# A nanobody against the helices of a Duganella HPt domain

A methionine lies in the middle of a helical patch on an HPt domain-containing protein from Duganella, with hydrophobic neighbors around it and two arginines and a glutamate toward the edges. This patch was the site for a 126-residue nanobody. Every structure and binding outcome here was computed, and none was measured.

Target sequence: MSTAIYQAIDPAVLMRLAGDRSTFRVLAQTFMEHAPELFRQLVSALQRGDYAAIGRLSHSLKGMTTLVGADRLTAQLQALEVAARSQQPAETPELGRLFMQVLTEVTASVEDDSIAA

Starting nanobody: QVQLQESGGGLVMTGGSLRLSCAVSGRPLIILGMAWFRQAPGKEREFVSGMNLVFDETYSADSVKDRFTISRDKTKNTVYLQMNSLKPEDTAVYYCAASRGFDYDAYDRPSLYRYWGQGTQVTVSS

The predicted pose of the binder on its target:
């Protein structure tokens, strides 16, 4: 079952937005090209305790993770954004591991012809 | 299609050094992980060193971690294996491998890697 491959994302969410396989691939590739840099910047902001940057980067990345149905990562980014608005730290254990799982699954979805509109 | 080409192998004396290169070419897909494996005659292919290309995190097998270093040059799409203090037991064919995904629990398994080079021979003499 194609759903057994996807544990961190829901590619049906992106397909519903895209409407066809060609558009799906473009949007997934856009995620693959842009999300890693946003995530690297977020990690740097977390290390510095820069709450303004944490808030902005969490918000921006959350917009992308929502599109690919990455519910667990989206929830962690929401928690970071909320905490940053109150200038509070938030615990996000294994954030990097979860991000890499999401990215790996988005990459796999580009070649998965079983995902239909 | 992703293509991998190793270079830098050869014959070296015990205690010597070599630097292997793996040039990555082809289009269009993002590569998230790369690794070096080696295979000596009569043995299974074994993990040597690998890299998470998103975060530049590196990993090495315990047997080589003090002597071998993996690195990359993003501008050349090239990954390197610097091998120092070489021993006869390092004699093997060395393979570069690449994956479109990365798994923190399985980066040392050949099954993670979809793309493989042809291999380059490293021979360490006494």
């Amino acid at each position: 079952m194609s759903t057994a491959i996807y544990q961190a994302i829901d590619p049906a969410v992106l397909m519903r937005l895209a409407g066809d396989r060609s558009t799906f691939r473009v949007l997934a590739q856009t995620f693959m090209e842009h999300a890693p840099e946003l995530f690297r910047q977020l990690v740097s902001a977390l290390q510095r305790g820069d709450y303004a940057a944490i808030g902005r980067l969490s918000h921006s990345l959350k917009g992308m993770t929502t599109l690919v149905g990455a519910d667990r990562l989206t929830a962690q980014l929401q928690a970071l954004e909320v905490a940053a608005r109150s200038q509070q730290p938030a615990e996000t254990p294994e954030l990097g591991r979860l991000f890499m799982q999401v990215l790996t699954e988005v990459t796999a979805s580009v070649e998965d012809d079983s995902i239909a509109a | 299609q992703v293509q991998l080409q190793e270079s830098g192998g050869g014959l070296v004396m015990t205690g010597g050094s070599l630097r292997l290169s793996c040039a990555v070419s082809g289009r269009p897909l993002i590569i998230l992980g790369m690794a070096w494996f080696r295979q000596a005659p009569g043995k299974e292919r074994e993990f040597v060193s690998g890299m998470n290309l998103v975060f530049d995190e590196t990993y090495s097998a315990d047997s080589v971690k003090d002597r071998f270093t993996i690195s990359r040059d993003k501008t050349k799409n090239t990954v390197y294996l610097q091998m120092n203090s070489l021993k006869p037991e390092d004699t093997a064919v060395y393979y570069c491998a690449a994956s479109r995904g990365f798994d923190y629990d399985a980066y040392d398994r050949p099954s993670l890697y979809r793309y493989w080079g042809q291999g380059t021979q490293v021979t360490v003499s006494s």

Numbering runs sequentially along each chain, with no antibody scheme applied. At the start, the binder's CDR1 laid I30 and L32 against target M32 and L103, respectively. CDR2 and CDR3 converged on the central methionine, target M100, while CDR3 also formed salt bridges with target R97 and E111. A script chose the edits, all in the binder, and each mutant was compared with the baseline, the best design up to that point.

## 1. I30P and G33A

Both edits fell in CDR1, where I30 packed against target M32 and G33 had no steady partner. Together they were predicted to favor binding, and the mutant became the baseline.

P30 kept the contact with M32, A33 made no lasting contact, and binder R100 stopped packing on target T107. Both edits restrict backbone motion, so a stiffer loop may explain the gain, though neither can be credited alone.

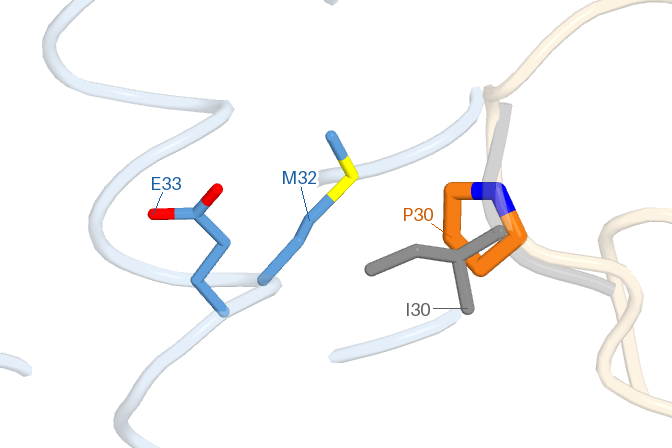
I30P near target M32 and E33, with the old side chain in gray, the new one in orange and target residues in blue. Here and below, any dashes link polar atoms that lie close in one sampled model; the text follows the consensus of the predictions, so the two can differ.

## 2. R114K

R114, in CDR3, formed a salt bridge with target E111. With lysine there, the prediction was essentially no change in binding, and the baseline stayed.

K114 retained the charge but made no steady target contact. The bridge therefore seemed to contribute little, as is common for ion pairs exposed to water.

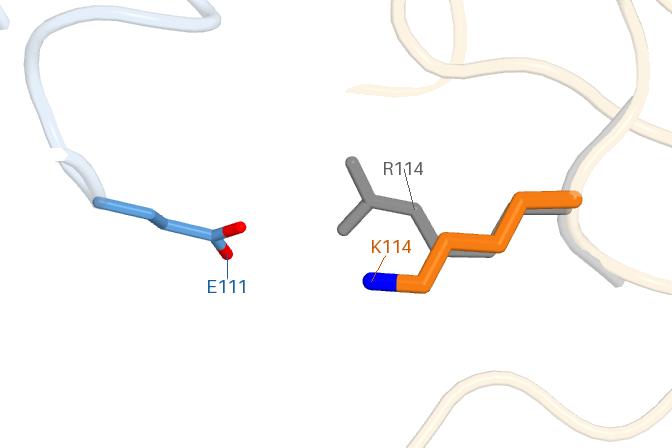
R114K and target E111.

## 3. G101R and D105K

In CDR3, G101 only grazed target T104, while D105 paired with target R97. The double mutant fell far below the baseline in the prediction and was discarded.

It had no reliable bound pose. Lysine would put a positive charge beside R97, and arginine would add bulk where there had been no side chain. Either could have been responsible.

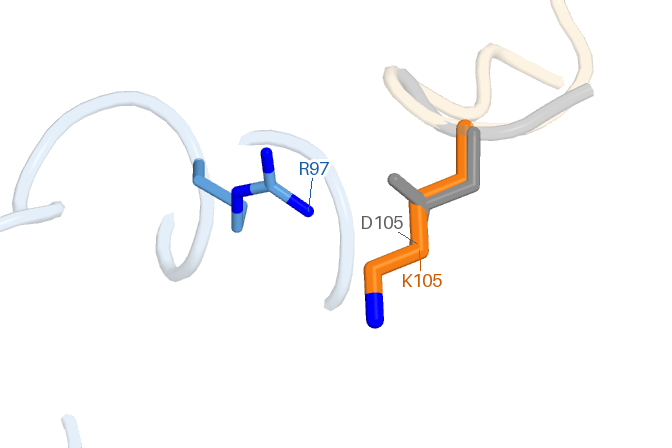
D105K and target R97.

## 4. G101E

Here G101, with its faint contact to target T104, was changed alone. Glutamate was predicted to strongly disfavor binding and was not kept.

The complex could not be modelled with confidence. The loop may need glycine's small size or its unusual backbone freedom.

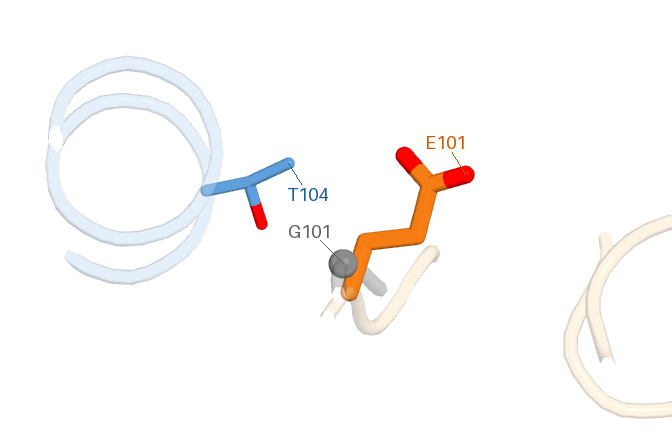
G101E and target T104.

## 5. N52F

N52, in CDR2, lay in marginal contact with target M100. Phenylalanine gave a much worse predicted binder, leaving the baseline unchanged.

No dependable pose emerged. Aromatic rings often pack well against methionine, but this one may have lacked room, or the loop may have relied on asparagine's polar group.

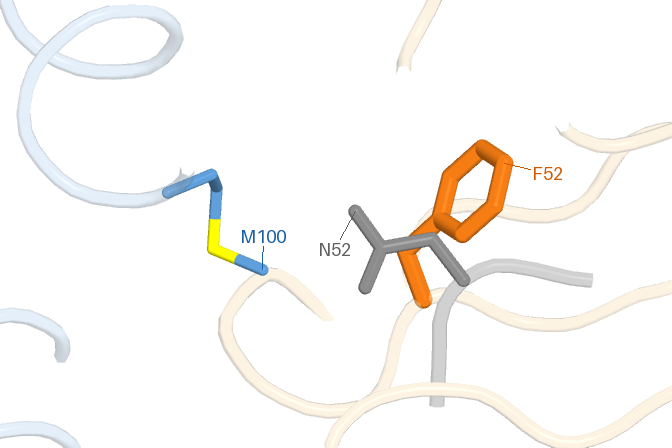
N52F and target M100.

## 6. G101H

This edit put an imidazole ring on the glycine skimming target T104. The mutant was predicted to underperform the baseline by a wide margin and was dropped.

Its placement on the target was uncertain. Histidine and glutamate differ in shape and charge, so their shared result suggested that having a sizeable side chain was itself the difficulty.

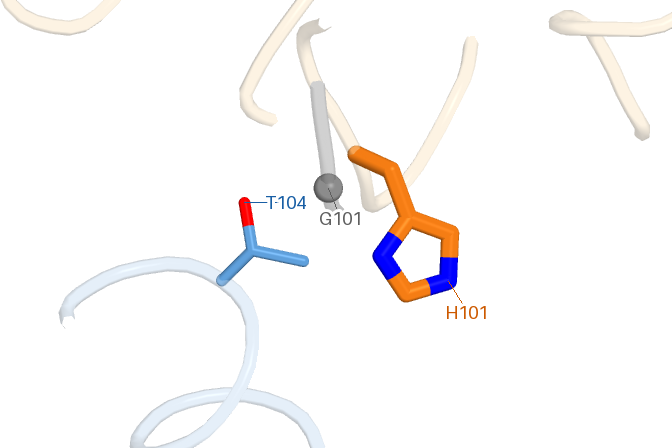
G101H and target T104.

## 7. F55L

F55, in CDR2, packed against target F39, R40, F99 and M100. Shrinking it to leucine favored binding in the model, and this mutant became the baseline.

L55 held on to F39 and M100 but let go of R40 and F99. Elsewhere, binder L29 gained packing on target V110, binder N52 on target M100, and binder V54 on target P36. The smaller hydrophobe probably allowed the surrounding loops to settle closer.

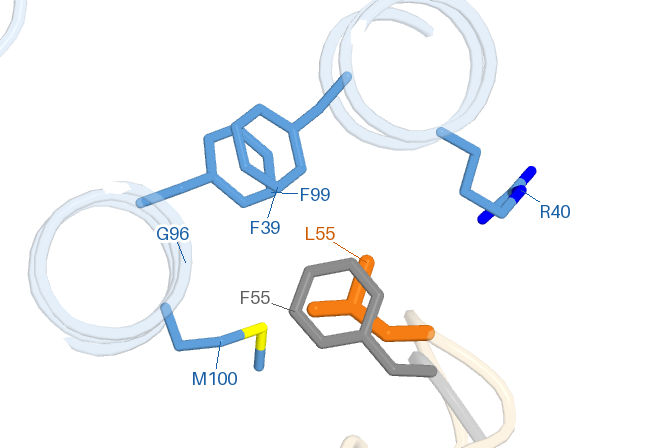
F55L among target F39, R40, G96, F99 and M100.

## 8. R100L

By now binder R100, in CDR3, only brushed target T107 and E111. Leucine made a worse predicted binder and was set aside.

L100 was just as loosely engaged, and binder V54 lost its packing on target P36. An aliphatic side chain may be a poor match for these polar neighbors, though the contacts offered little evidence.

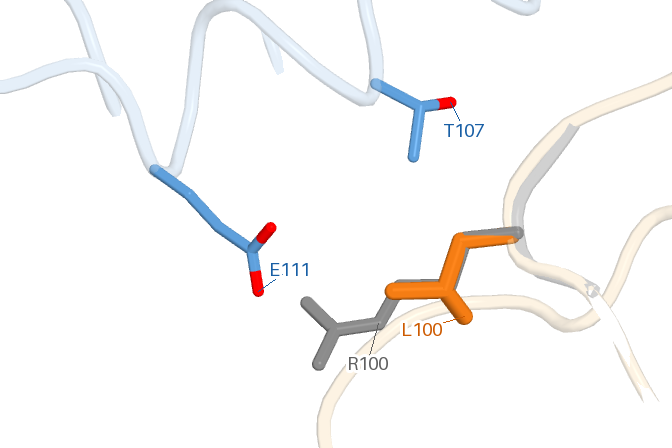
R100L beside target T107 and E111.

## 9. Y104F

Binder Y104, in CDR3, rested on target G96, R97 and M100. With its hydroxyl removed, the mutant was computed to fall well short of the baseline, so tyrosine stayed.

F104 packed on the same residues, and binder R100 even regained target T107. The contacts did not explain the loss. The hydroxyl may matter, but no hydrogen bond from it to the target was identified.

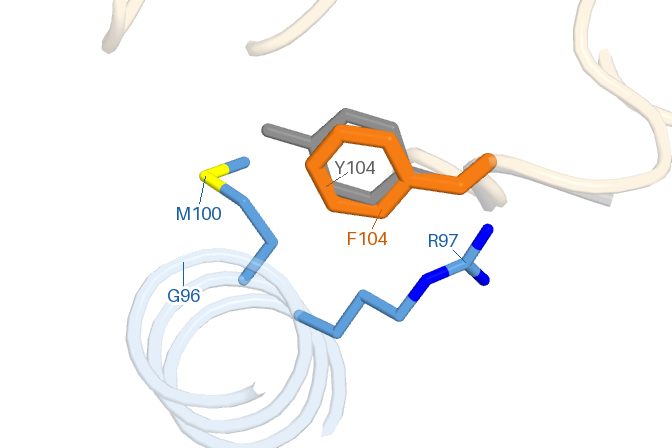
Y104F against target G96, R97 and M100.

## 10. Y104R

The same tyrosine, lying over target G96, R97 and M100, was exchanged for arginine. This was predicted to weigh heavily against binding and was not carried forward.

No convincing pose was found. Arginine would remove the aromatic ring and bring a like charge toward R97. Taken with Y104F, this suggested a preference for the whole phenolic side chain.

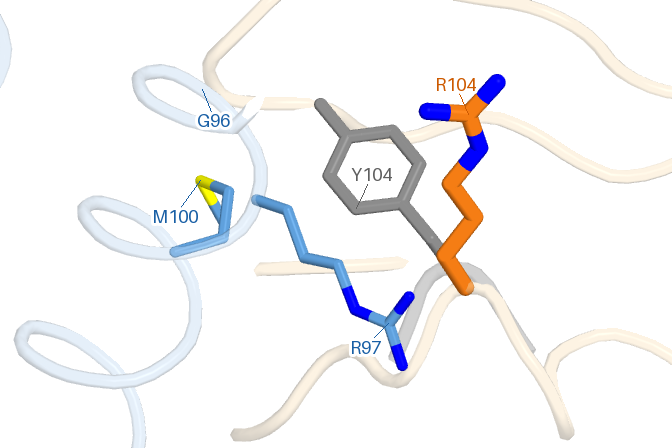
Y104R with target G96, R97 and M100.

## 11. F102N

F102, in CDR3, packed on target M100 and made a backbone hydrogen bond to target T104. Asparagine gave a far worse predicted binder, and the baseline stood.

The model could not place this mutant securely. Asparagine has the same backbone groups, so the likelier cause was loss of the ring, which covered the methionine and may have positioned the loop.

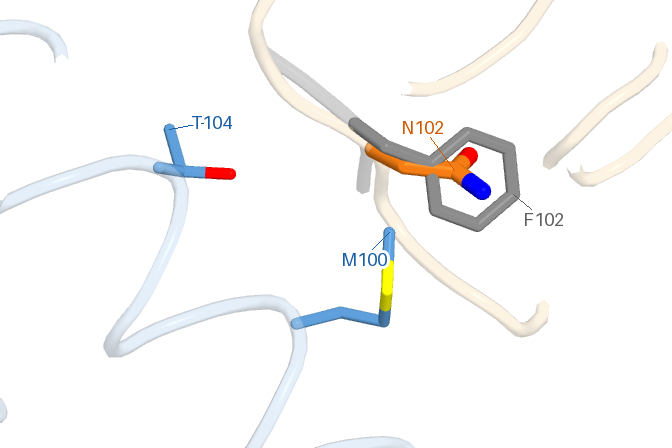
F102N near target M100 and T104.

## 12. G101P

Proline replaced the glycine at the fringe of target T104. The mutant trailed the baseline by a long way in the prediction and was discarded.

Again there was no trustworthy pose. Proline adds bulk and constrains the backbone, immediately before the hydrogen bond made by binder F102. Every replacement tried here was consistent with a tight turn or narrow space that suits glycine.

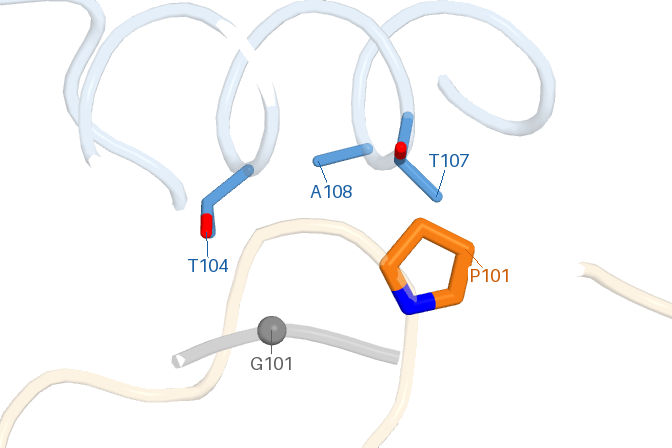
G101P laid onto the earlier design's pose, with target T104, T107 and A108.

## 13. V54W and F102I

V54, in CDR2, packed on target P36, M100 and L103, with a backbone hydrogen bond to target R40. F102 covered target M100 and hydrogen-bonded through its backbone to target T104. The paired edits were predicted to sharply disfavor binding, and neither was kept.

The binding mode was unresolved. Tryptophan could have crowded valine's niche, and isoleucine could have been a poor substitute for a flat ring, but the effects could not be separated.

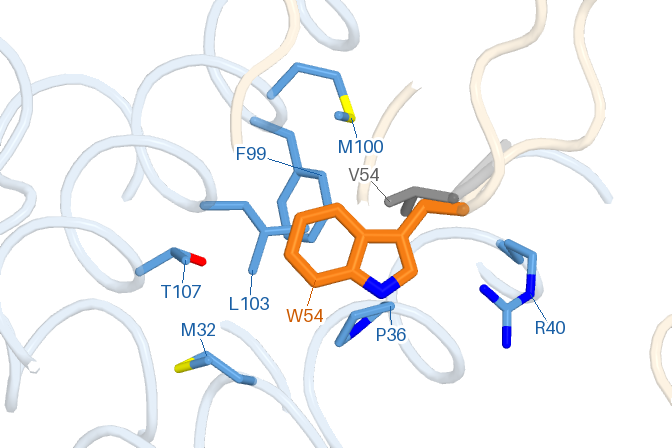
V54W laid onto the earlier design's pose, among target residues including P36, R40, M100 and L103.

## 14. R100H

Binder R100 was still only glancing off target T107 and E111. Histidine produced a better predicted binder, which became the baseline.

H100 packed against T107. Its compact, polar ring may fit this spot better than a long arginine while suiting the polar surroundings better than leucine.

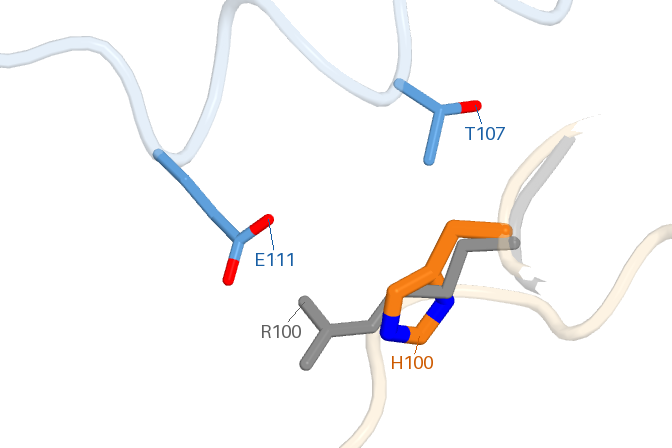
R100H beside target T107 and E111.

## 15. V54T and R114L

V54 packed on target M100 and L103 and kept its backbone bond to target R40, while R114 bridged to target E111. This mutant was predicted to perform far below the baseline and was dropped.

It yielded no credible pose. Threonine resembles valine in shape but would push a hydroxyl against hydrophobic residues. R114K had lost the salt bridge at no evident cost, which cast suspicion on V54T, but lysine had preserved a charge that leucine removed, so the cause remained open.

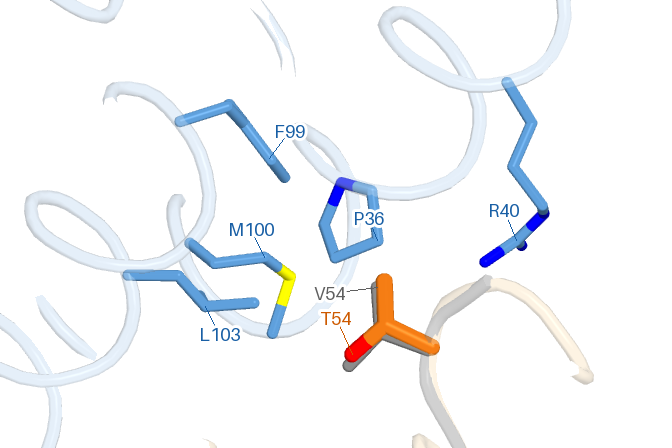
V54T laid onto the earlier design's pose, with target P36, R40, F99, M100 and L103.

## 16. D105I

D105, the salt-bridge partner of target R97, became isoleucine. The edit strongly disfavored predicted binding, so aspartate was retained.

No pose could be assigned with confidence. Unlike the earlier double mutant containing D105K, this one isolated the position, suggesting that a carboxylate facing R97 helped hold CDR3 in place.

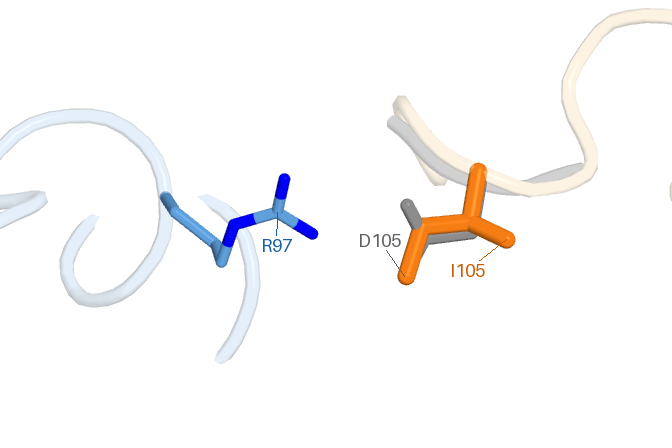
D105I laid onto the earlier design's pose, with target R97.

## 17. A106T

A106, in CDR3, had no steady contact with the target. Threonine gave a better predicted binder and was carried forward.

T106 made no steady contact either, so the interface did not account for the gain. An indirect effect on loop shape was possible.

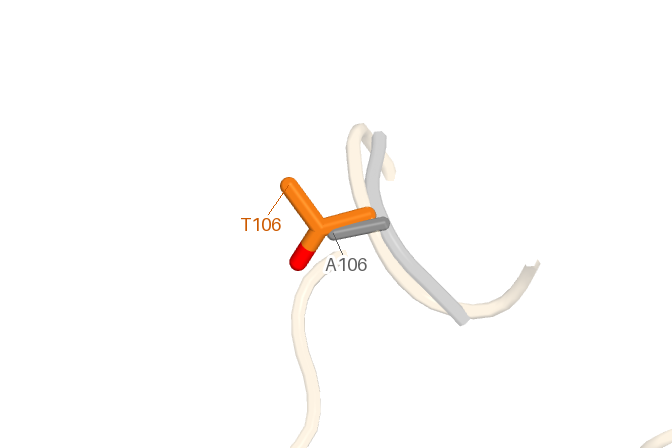
A106T, with no target residue close enough to be drawn.

## The resulting design

The best design carried I30P, G33A, F55L, R100H and A106T. It was predicted to bind far better than the starting nanobody, with a confidently modelled interface.

Final nanobody: QVQLQESGGGLVMTGGSLRLSCAVSGRPLPILAMAWFRQAPGKEREFVSGMNLVLDETYSADSVKDRFTISRDKTKNTVYLQMNSLKPEDTAVYYCAASHGFDYDTYDRPSLYRYWGQGTQVTVSS

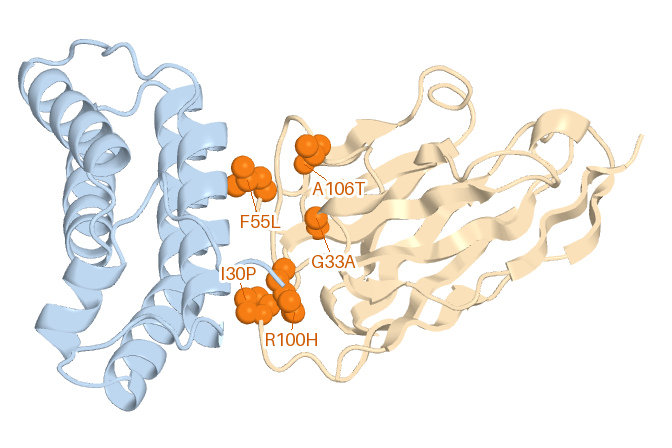
The whole final complex, with the target in pale blue, the binder in pale orange and side chains that differ from the start as orange spheres.

## What this target wants from a binder

The predictions favor close, mostly hydrophobic packing around target M100, supplied by binder N52, V54, L55, F102 and Y104. They prefer leucine to phenylalanine at binder position 55, beside target F39, and support retaining phenylalanine at 102 and tyrosine at 104. Backbone hydrogen bonds from binder V54 to target R40 and from binder F102 to target T104 accompany this core, although V54 was never changed alone. CDR1 extends the packing, with L29 on target T107, V110 and E111, P30 on target M32 and T107, and L32 on target L103.

At the edges, the predictions favor aspartate at binder position 105, opposite target R97, whereas the bridge from binder R114 to target E111 appears dispensable, at least with lysine in its place. Histidine was the best residue tried at binder position 100, though its packing on target T107 was not evident in the final model. The predictions argue against replacing binder G101, putting a bulky ring at 52, or bringing positive charge toward target R97.